# Mutational analysis of a minibinder against a PEP-CTERM sorting domain-containing protein

The starting design is a 63-residue, three-helix minibinder that lays its third helix across the strands of its target, a PEP-CTERM sorting domain-containing protein from a Betaproteobacteria bacterium. Every structure and binding outcome here comes from computation rather than measurement.

Target sequence: MKMRVITRLACALALAGMGSVANAQTTGSIQDLGTLTIGDALPFSGYVAPGFATFGDVFDFSLPASGGSAYSVVNFPLDIPAGTFNVIFSSMALISVGPDGVRGGGDDVTLVSDTGQNAISLTFGPTSAPANMYLLVNGLADGTLGGLYSGAISVSPVPEPEVWAMMLIGAGLVGFRLRNRSKRIAANRFA

Starting design: DKLYRKMEKELKKFKKLAKEKSKEVYKIYKKLKKEFEKYAKEYDVESIAKMNLILKFLDILIN

Modelled complex:
């Protein structure tokens, strides 16, 4: 196995922290969650060993065409006799890896992101075509045993928001236009 | 969110039980895991994540 390839893909870019800390030195794991299909609900989890200042965990997956997706990560502090687990999130982002299916390479695109400390949720979609993605979960673990968190990805058929939303938009647009042209003139009576 | 709060309450009760009754704790863990695997798809994503976290904690407390 070629160490250079793994190091680049790992993005644990802990690289070697060589220069020490200066350059985005984070610890992180990479997990492949596989190809998701419409209707999937896929739980996942992350563990961060003690002794790291920050982490950036990556979860790779593929989204199907025509699916909406929702994402969540959560933490809850746990105290046991041996010590504590705790995670403090900073951000989570959904990132497209681009056409070659490889993280990095300069064509990655952040599609949606948010911040939070004990929980972060995202929604995205619909996807117009199958796409390779990853979640990037950033934070720190300050428990004496490190940090343990869980997340999930849910993929649903995107109901044509247009059927429901177009009906509302259409009714709103018609009503709005009529009020702007005609309703100023006469009708304000209901009864 | 209501489901998460219910699971938090159960986790607190479970931590006390785990110190004293590991057989009953293991039975509860198995039941919850089975129900999660069977019905997870019917919940929203935040609830799925919370349930999975609770199961991970129960596993740690048992072992």
């Amino acid at each position: 196995m070629k160490m250079r390839v793994i190091t680049r893909l790992a993005c644990a870019l802990a690289l070697a922290g060589m220069g020490s800390v200066a350059n985005a030195q984070t610890t992180g794991s990479i997990q492949d969650l596989g190809t998701l299909t419409i209707g999937d609900a896929l739980p996942f989890s992350g563990y961060v060993a003690p002794g790291f200042a920050t982490f950036g965990d990556v979860f790779d997956f593929s989204l199907p065409a025509s699916g909406g997706s929702a994402y969540s990560v959560v933490n809850f502090p746990l105290d046991i006799p041996a010590g504590t687990f705790n995670v403090i999130f900073s951000s989570m982002a959904l990132i497209s890896v681009g056409p070659d299916g490889v993280r990095g390479g300069g064509d990655d695109v952040t599609l949606v992101s948010d911040t939070g400390q004990n929980a972060i949720s995202l929604t995205f979609g619909p996807t117009s075509a199958p796409a390779n993605m990853y979640l990037l979960v950033n934070g720190l673990a300050d428990g004496t045993l490190g940090g343990l968190y869980s997340g999930a990805i849910s993929v649903s058929p995107v109901p044509e928001p247009e059927v429901w939303a177009m009906m509302l938009i259409g009714a709103g647009l018609v009503g709005f236009r009529l009020r702007n042209r005609s309703k100023r003139i006469a009708a304000n009576r209901f009864a | 969110d209501k489901l998460y709060r219910k699971m938090e309450k159960e986790l607190k009760k479970f931590k006390k039980l785990a110190k004293e009754k590991s057989k009953e704790v293991y039975k509860i863990y198995k039941k919850l895991k089975k129900e999660f695997e069977k019905y997870a798809k019917e919940y929203d994503v935040e609830s799925i994540a919370k349930m999975n976290l609770i199961l991970k904690f129960l596993d740690i407390l048992i072992n």

Along helix 3, binder V45 rests against target A70–S72 and A152–S154, and binder A49 against target S72, V74 and G151. Binder N52 hydrogen-bonds to target S150 and the F44 backbone. Further on, binder L53 and F57 meet a hydrophobic patch around target F76 and L148. All mutations are in the binder, and each design is made from and compared with the current lead, the best design so far.

1. In the A49V variant, the binder's predicted hold on the target is far weaker. The alanine lies against target S72, V74 and G151, whereas the valine design has no reliable placement. A branched side chain probably cannot fit where the helix approaches the strands so closely.

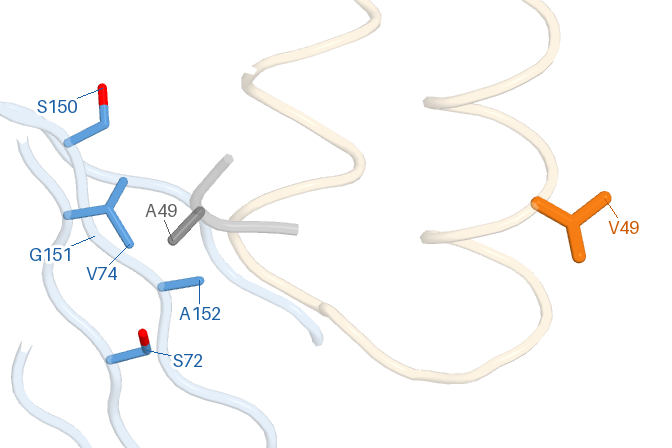
A49V overlaid on the earlier pose near target S72, V74 and G151, with the old side chain gray, the new one orange and target residues blue. These views use one predicted model apiece and draw its polar contacts as dashes; only those that persist from model to model count as bonds in the text.

2. The F57Y variant should bind much more tightly than the current lead. Tyrosine keeps the phenylalanine's contacts with target F76, L78 and L148, reaches P77, and hydrogen-bonds to the F76 backbone as the binder shifts. The added hydroxyl plausibly anchors the ring without sacrificing hydrophobic contact. F57Y is carried forward.

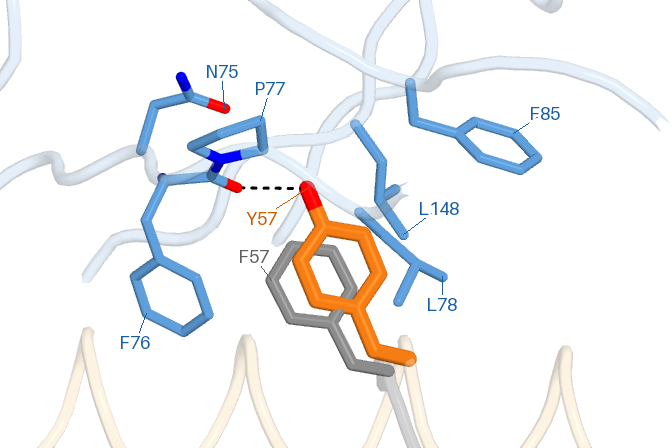
F57Y beside target F76, P77, L78 and L148.

3. With V45I and Y57P in place, the modelled binder appears to underperform the current lead by a wide margin. No dependable complex emerges. Proline removes the ring and its hydrogen bond to target F76 and tends to disrupt helices, while isoleucine may crowd the site around target A152. Either could be responsible.

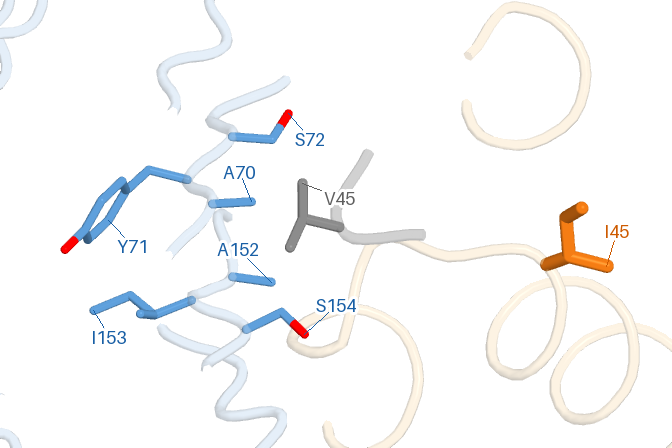
V45I overlaid on the earlier pose near target A70–S72 and A152–S154.

4. Owing to K50Y, the complex is predicted to weaken. Tyrosine, like the lysine it replaces, touches target V74, but the binder moves. Its Y4 and E8 now meet target F76, its I54 leaves that residue, and its Y57 loses target P77. The rearrangement may cost more than it returns, and the lead keeps its lysine.

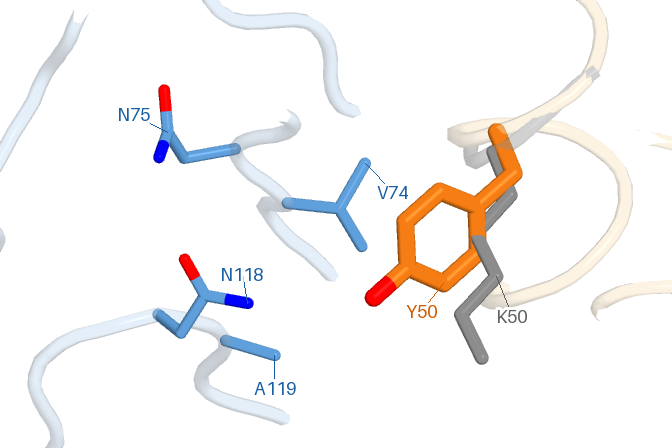
K50Y beside target V74, N75, N118 and A119.

5. With Y4M, A49L, L53F and Y57K, the computed association seems to deteriorate sharply. The binder finds no convincing position. Its Y4 has no persistent contact in the lead, but the other mutated residues sit within the interface. Leucine may crowd target G151, as suspected for A49V, and lysine gives up the aromatic ring against target F76, although no mutation is isolated.

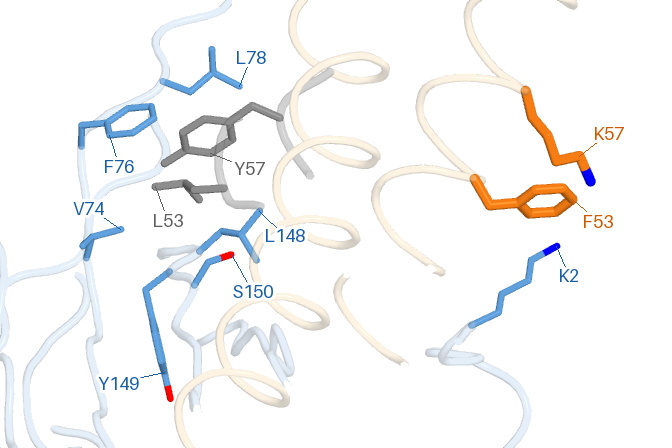
L53F and Y57K overlaid on the earlier pose near target V74, F76, L78 and L148.

6. The E46K mutant is expected to bind more avidly than the current lead. Glutamate only grazes target S72, V74, A119 and S121, whereas lysine settles against S72 and V74, perhaps because its longer aliphatic stem suits this uncharged surface. Elsewhere, binder L3 gains target A41 and P43, and binder L61 gains target I80, although some other contacts lapse. E46K is retained.

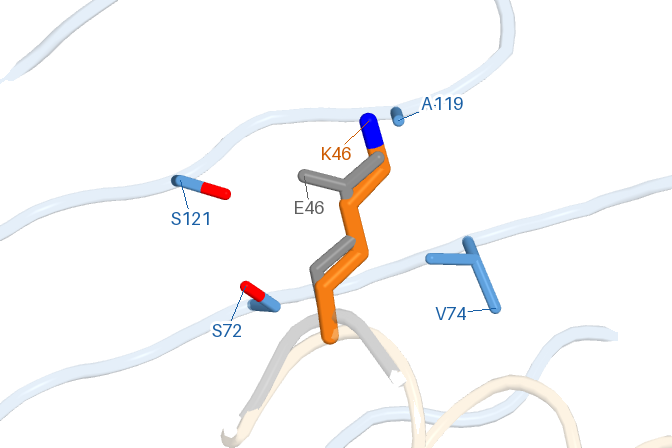
E46K beside target S72, V74, A119 and S121.

7. In the L53A variant, the binder's modelled hold is much weaker. Leucine spans target V74–F76 and L148–S150, while alanine keeps only the F76 contact and the hydrogen bond from its own backbone to S150. The shifted binder forms new hydrogen bonds elsewhere, but these apparently cannot replace hydrophobic packing at the centre of the interface.

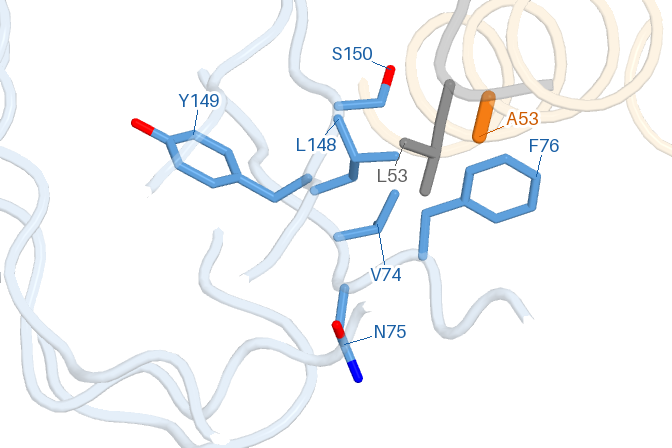
L53A beside target V74–F76 and L148–S150.

8. The variant carrying L17F, Y39M, V45Y and I62V is predicted to bind far less tightly than the current lead. Its bound arrangement is uncertain. Of the residues replaced, only V45 steadily touches the target, at A70, Y71 and A152–S154. Tyrosine may be too large there, though the other mutations could disturb the binder's own fold.

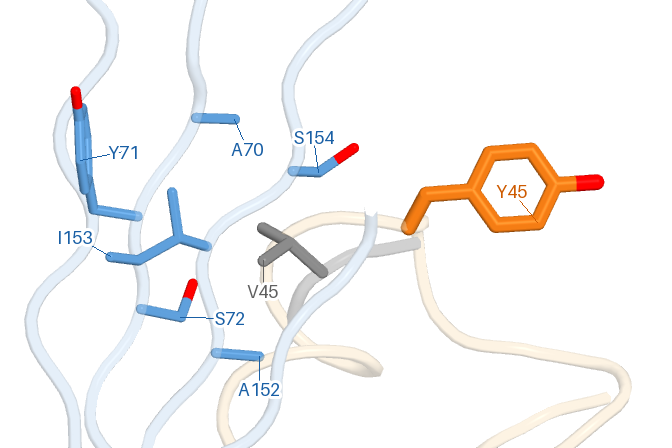
V45Y overlaid on the earlier pose near target A70–S72 and A152–S154.

9. With Y43K, K46Y, K50Y and L53V in place, the binder appears in the prediction to outbind the current lead. Binder Y46 extends to target A119–S121 and hydrogen-bonds to S121, while binder position 43 still makes no lasting contact. Binder V53 releases target V74 and N75 but keeps F76 and L148–S150. In the shifted complex, binder Y50 covers target V74 and F76, and binder L32 and E35 also reach F76. Since K50Y alone is unfavourable, the smaller valine may be making room for its ring, but the contributions cannot be separated. All four mutations are carried forward.

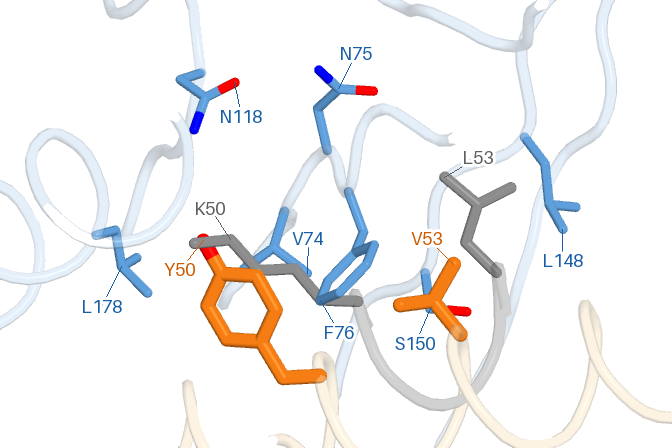
L53V and K50Y beside target V74, F76, L148 and S150.

10. Owing to E42Q and I48V, the modelled complex weakens greatly. Binder I48 lies against target P43 and A152 in the lead, E42 has no regular partner, and the variant cannot be placed reliably. Shortening the isoleucine may loosen its fit, but the contacts do not explain so large an effect from such conservative mutations.

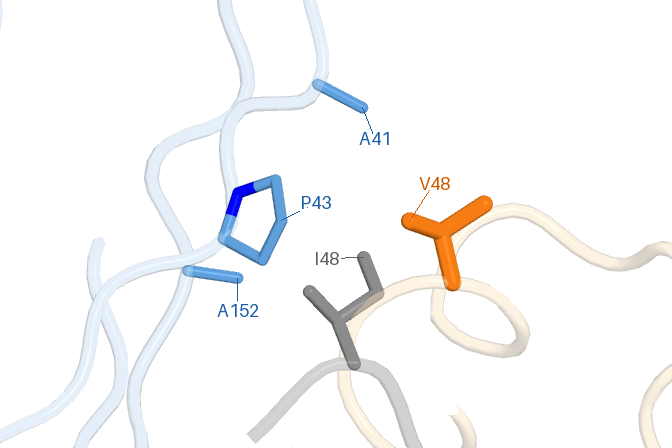
I48V beside target A41, P43 and A152.

11. With L32E, the predicted association seems to deteriorate severely. The leucine reaches from helix 2 to target F76, and with glutamate there is no well-defined binding mode. A carboxylate is costly to strip of water and is probably a poor partner for this aromatic ring.

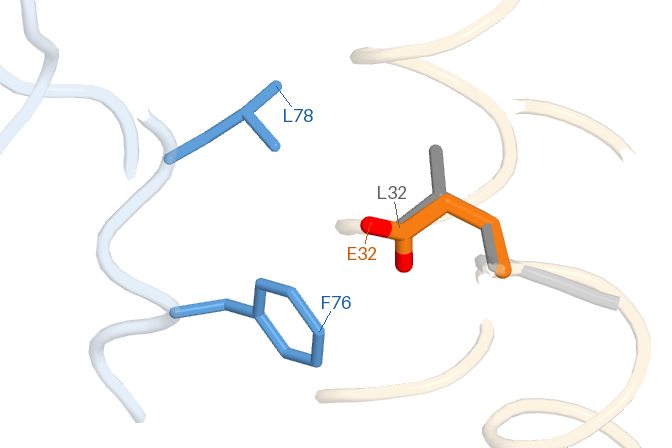
L32E overlaid on the earlier pose near target F76 and L78.

12. The I60A mutant is expected to bind far less avidly than the current lead. The isoleucine, late in helix 3, touches target V5 and L9 in the lead, and the alanine design yields no trustworthy complex. Hydrophobic bulk may matter here, but its role is unclear, since the same residue meets target F85 in the starting design.

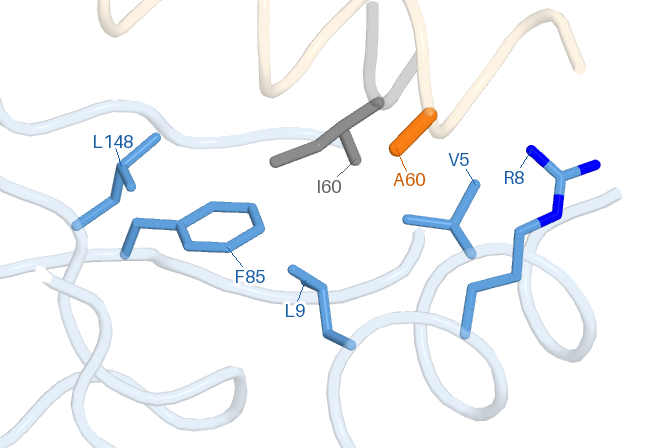
I60A overlaid on the earlier pose near target V5, L9 and F85.

13. In the variant with K2S and Y46K, the binder's computed hold is stronger. Binder position 2 has no steady contact before or after. The restored lysine keeps target S72 and V74 but gives up A119–S121 and the hydrogen bond, while binder V45 regains target I153 and S154. Lysine may let this end of the helix seat better, though K2S could also contribute. Both mutations are retained.

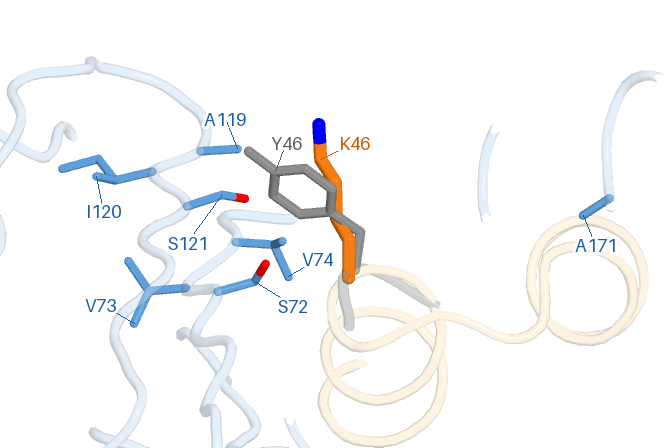
Y46K beside target S72, V74 and A119–S121.

14. The V45P and Y57I variant should, by prediction, bind much less tightly than the current lead. No credible docking remains. Proline may spoil the valine's fit around target A70 and A152, and isoleucine cannot reproduce the tyrosine's hydrogen bond to the target F76 backbone. Their separate effects are unknown.

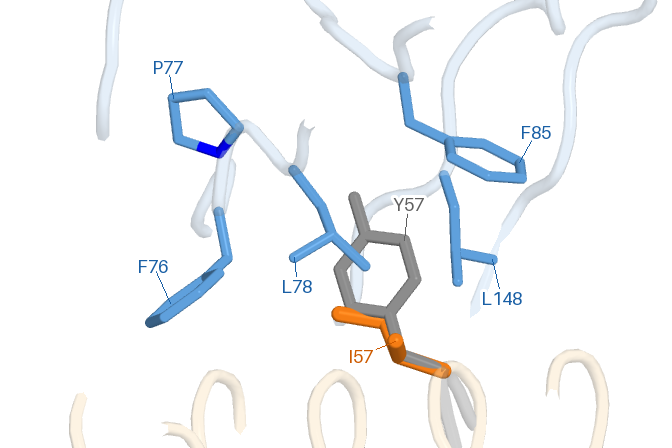
Y57I overlaid on the earlier pose near target F76, L78, F85 and L148.

15. With E35A and A49S, the modelled association seems to hold. Binder A35 still touches target F76. Binder S49 keeps target V74 and G151 and adds hydrogen bonds to S72 and the A152 backbone. Serine appears small enough for this site, though its new bonds may only repay the cost of burying a hydroxyl. The current lead is unchanged.

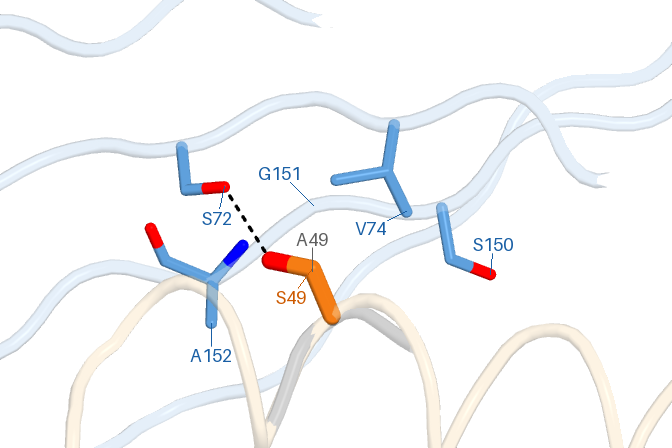
A49S beside target S72, V74, G151 and A152.

The best design overall is design 13, which is predicted to bind far better than the start and forms a confidently modelled interface. It carries K2S, Y43K, E46K, K50Y, L53V and F57Y.

Final design: DSLYRKMEKELKKFKKLAKEKSKEVYKIYKKLKKEFEKYAKEKDVKSIAYMNVILKYLDILIN

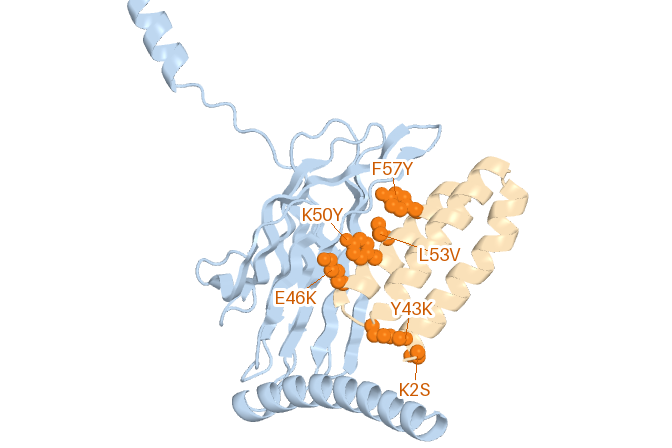
The final complex, with the target pale blue, the binder pale orange and side chains that differ from the start as orange spheres.

The predictions favor a helix lying close against the target's strands, with nonpolar side chains gathered around target F76. On the binder, the clearest preferences are tyrosine at 57, combining packing with a hydrogen bond to the target backbone, and lysine over glutamate at 46. Position 49 calls for a small residue, alanine or serine, and position 53 for an aliphatic residue larger than alanine. Tyrosine at 50 is favored only in a combination that includes V53. Binder L32 and I60 are worth keeping, although I60 has no steady target contact in the final complex. The case for V45 and I48 rests on combined mutations, and that for N52 on its hydrogen bonds alone. The predictions argue against bulk at 49, negative charge at 32, truncation to alanine at 53 or 60 and, less directly, loss of the aromatic ring at 57.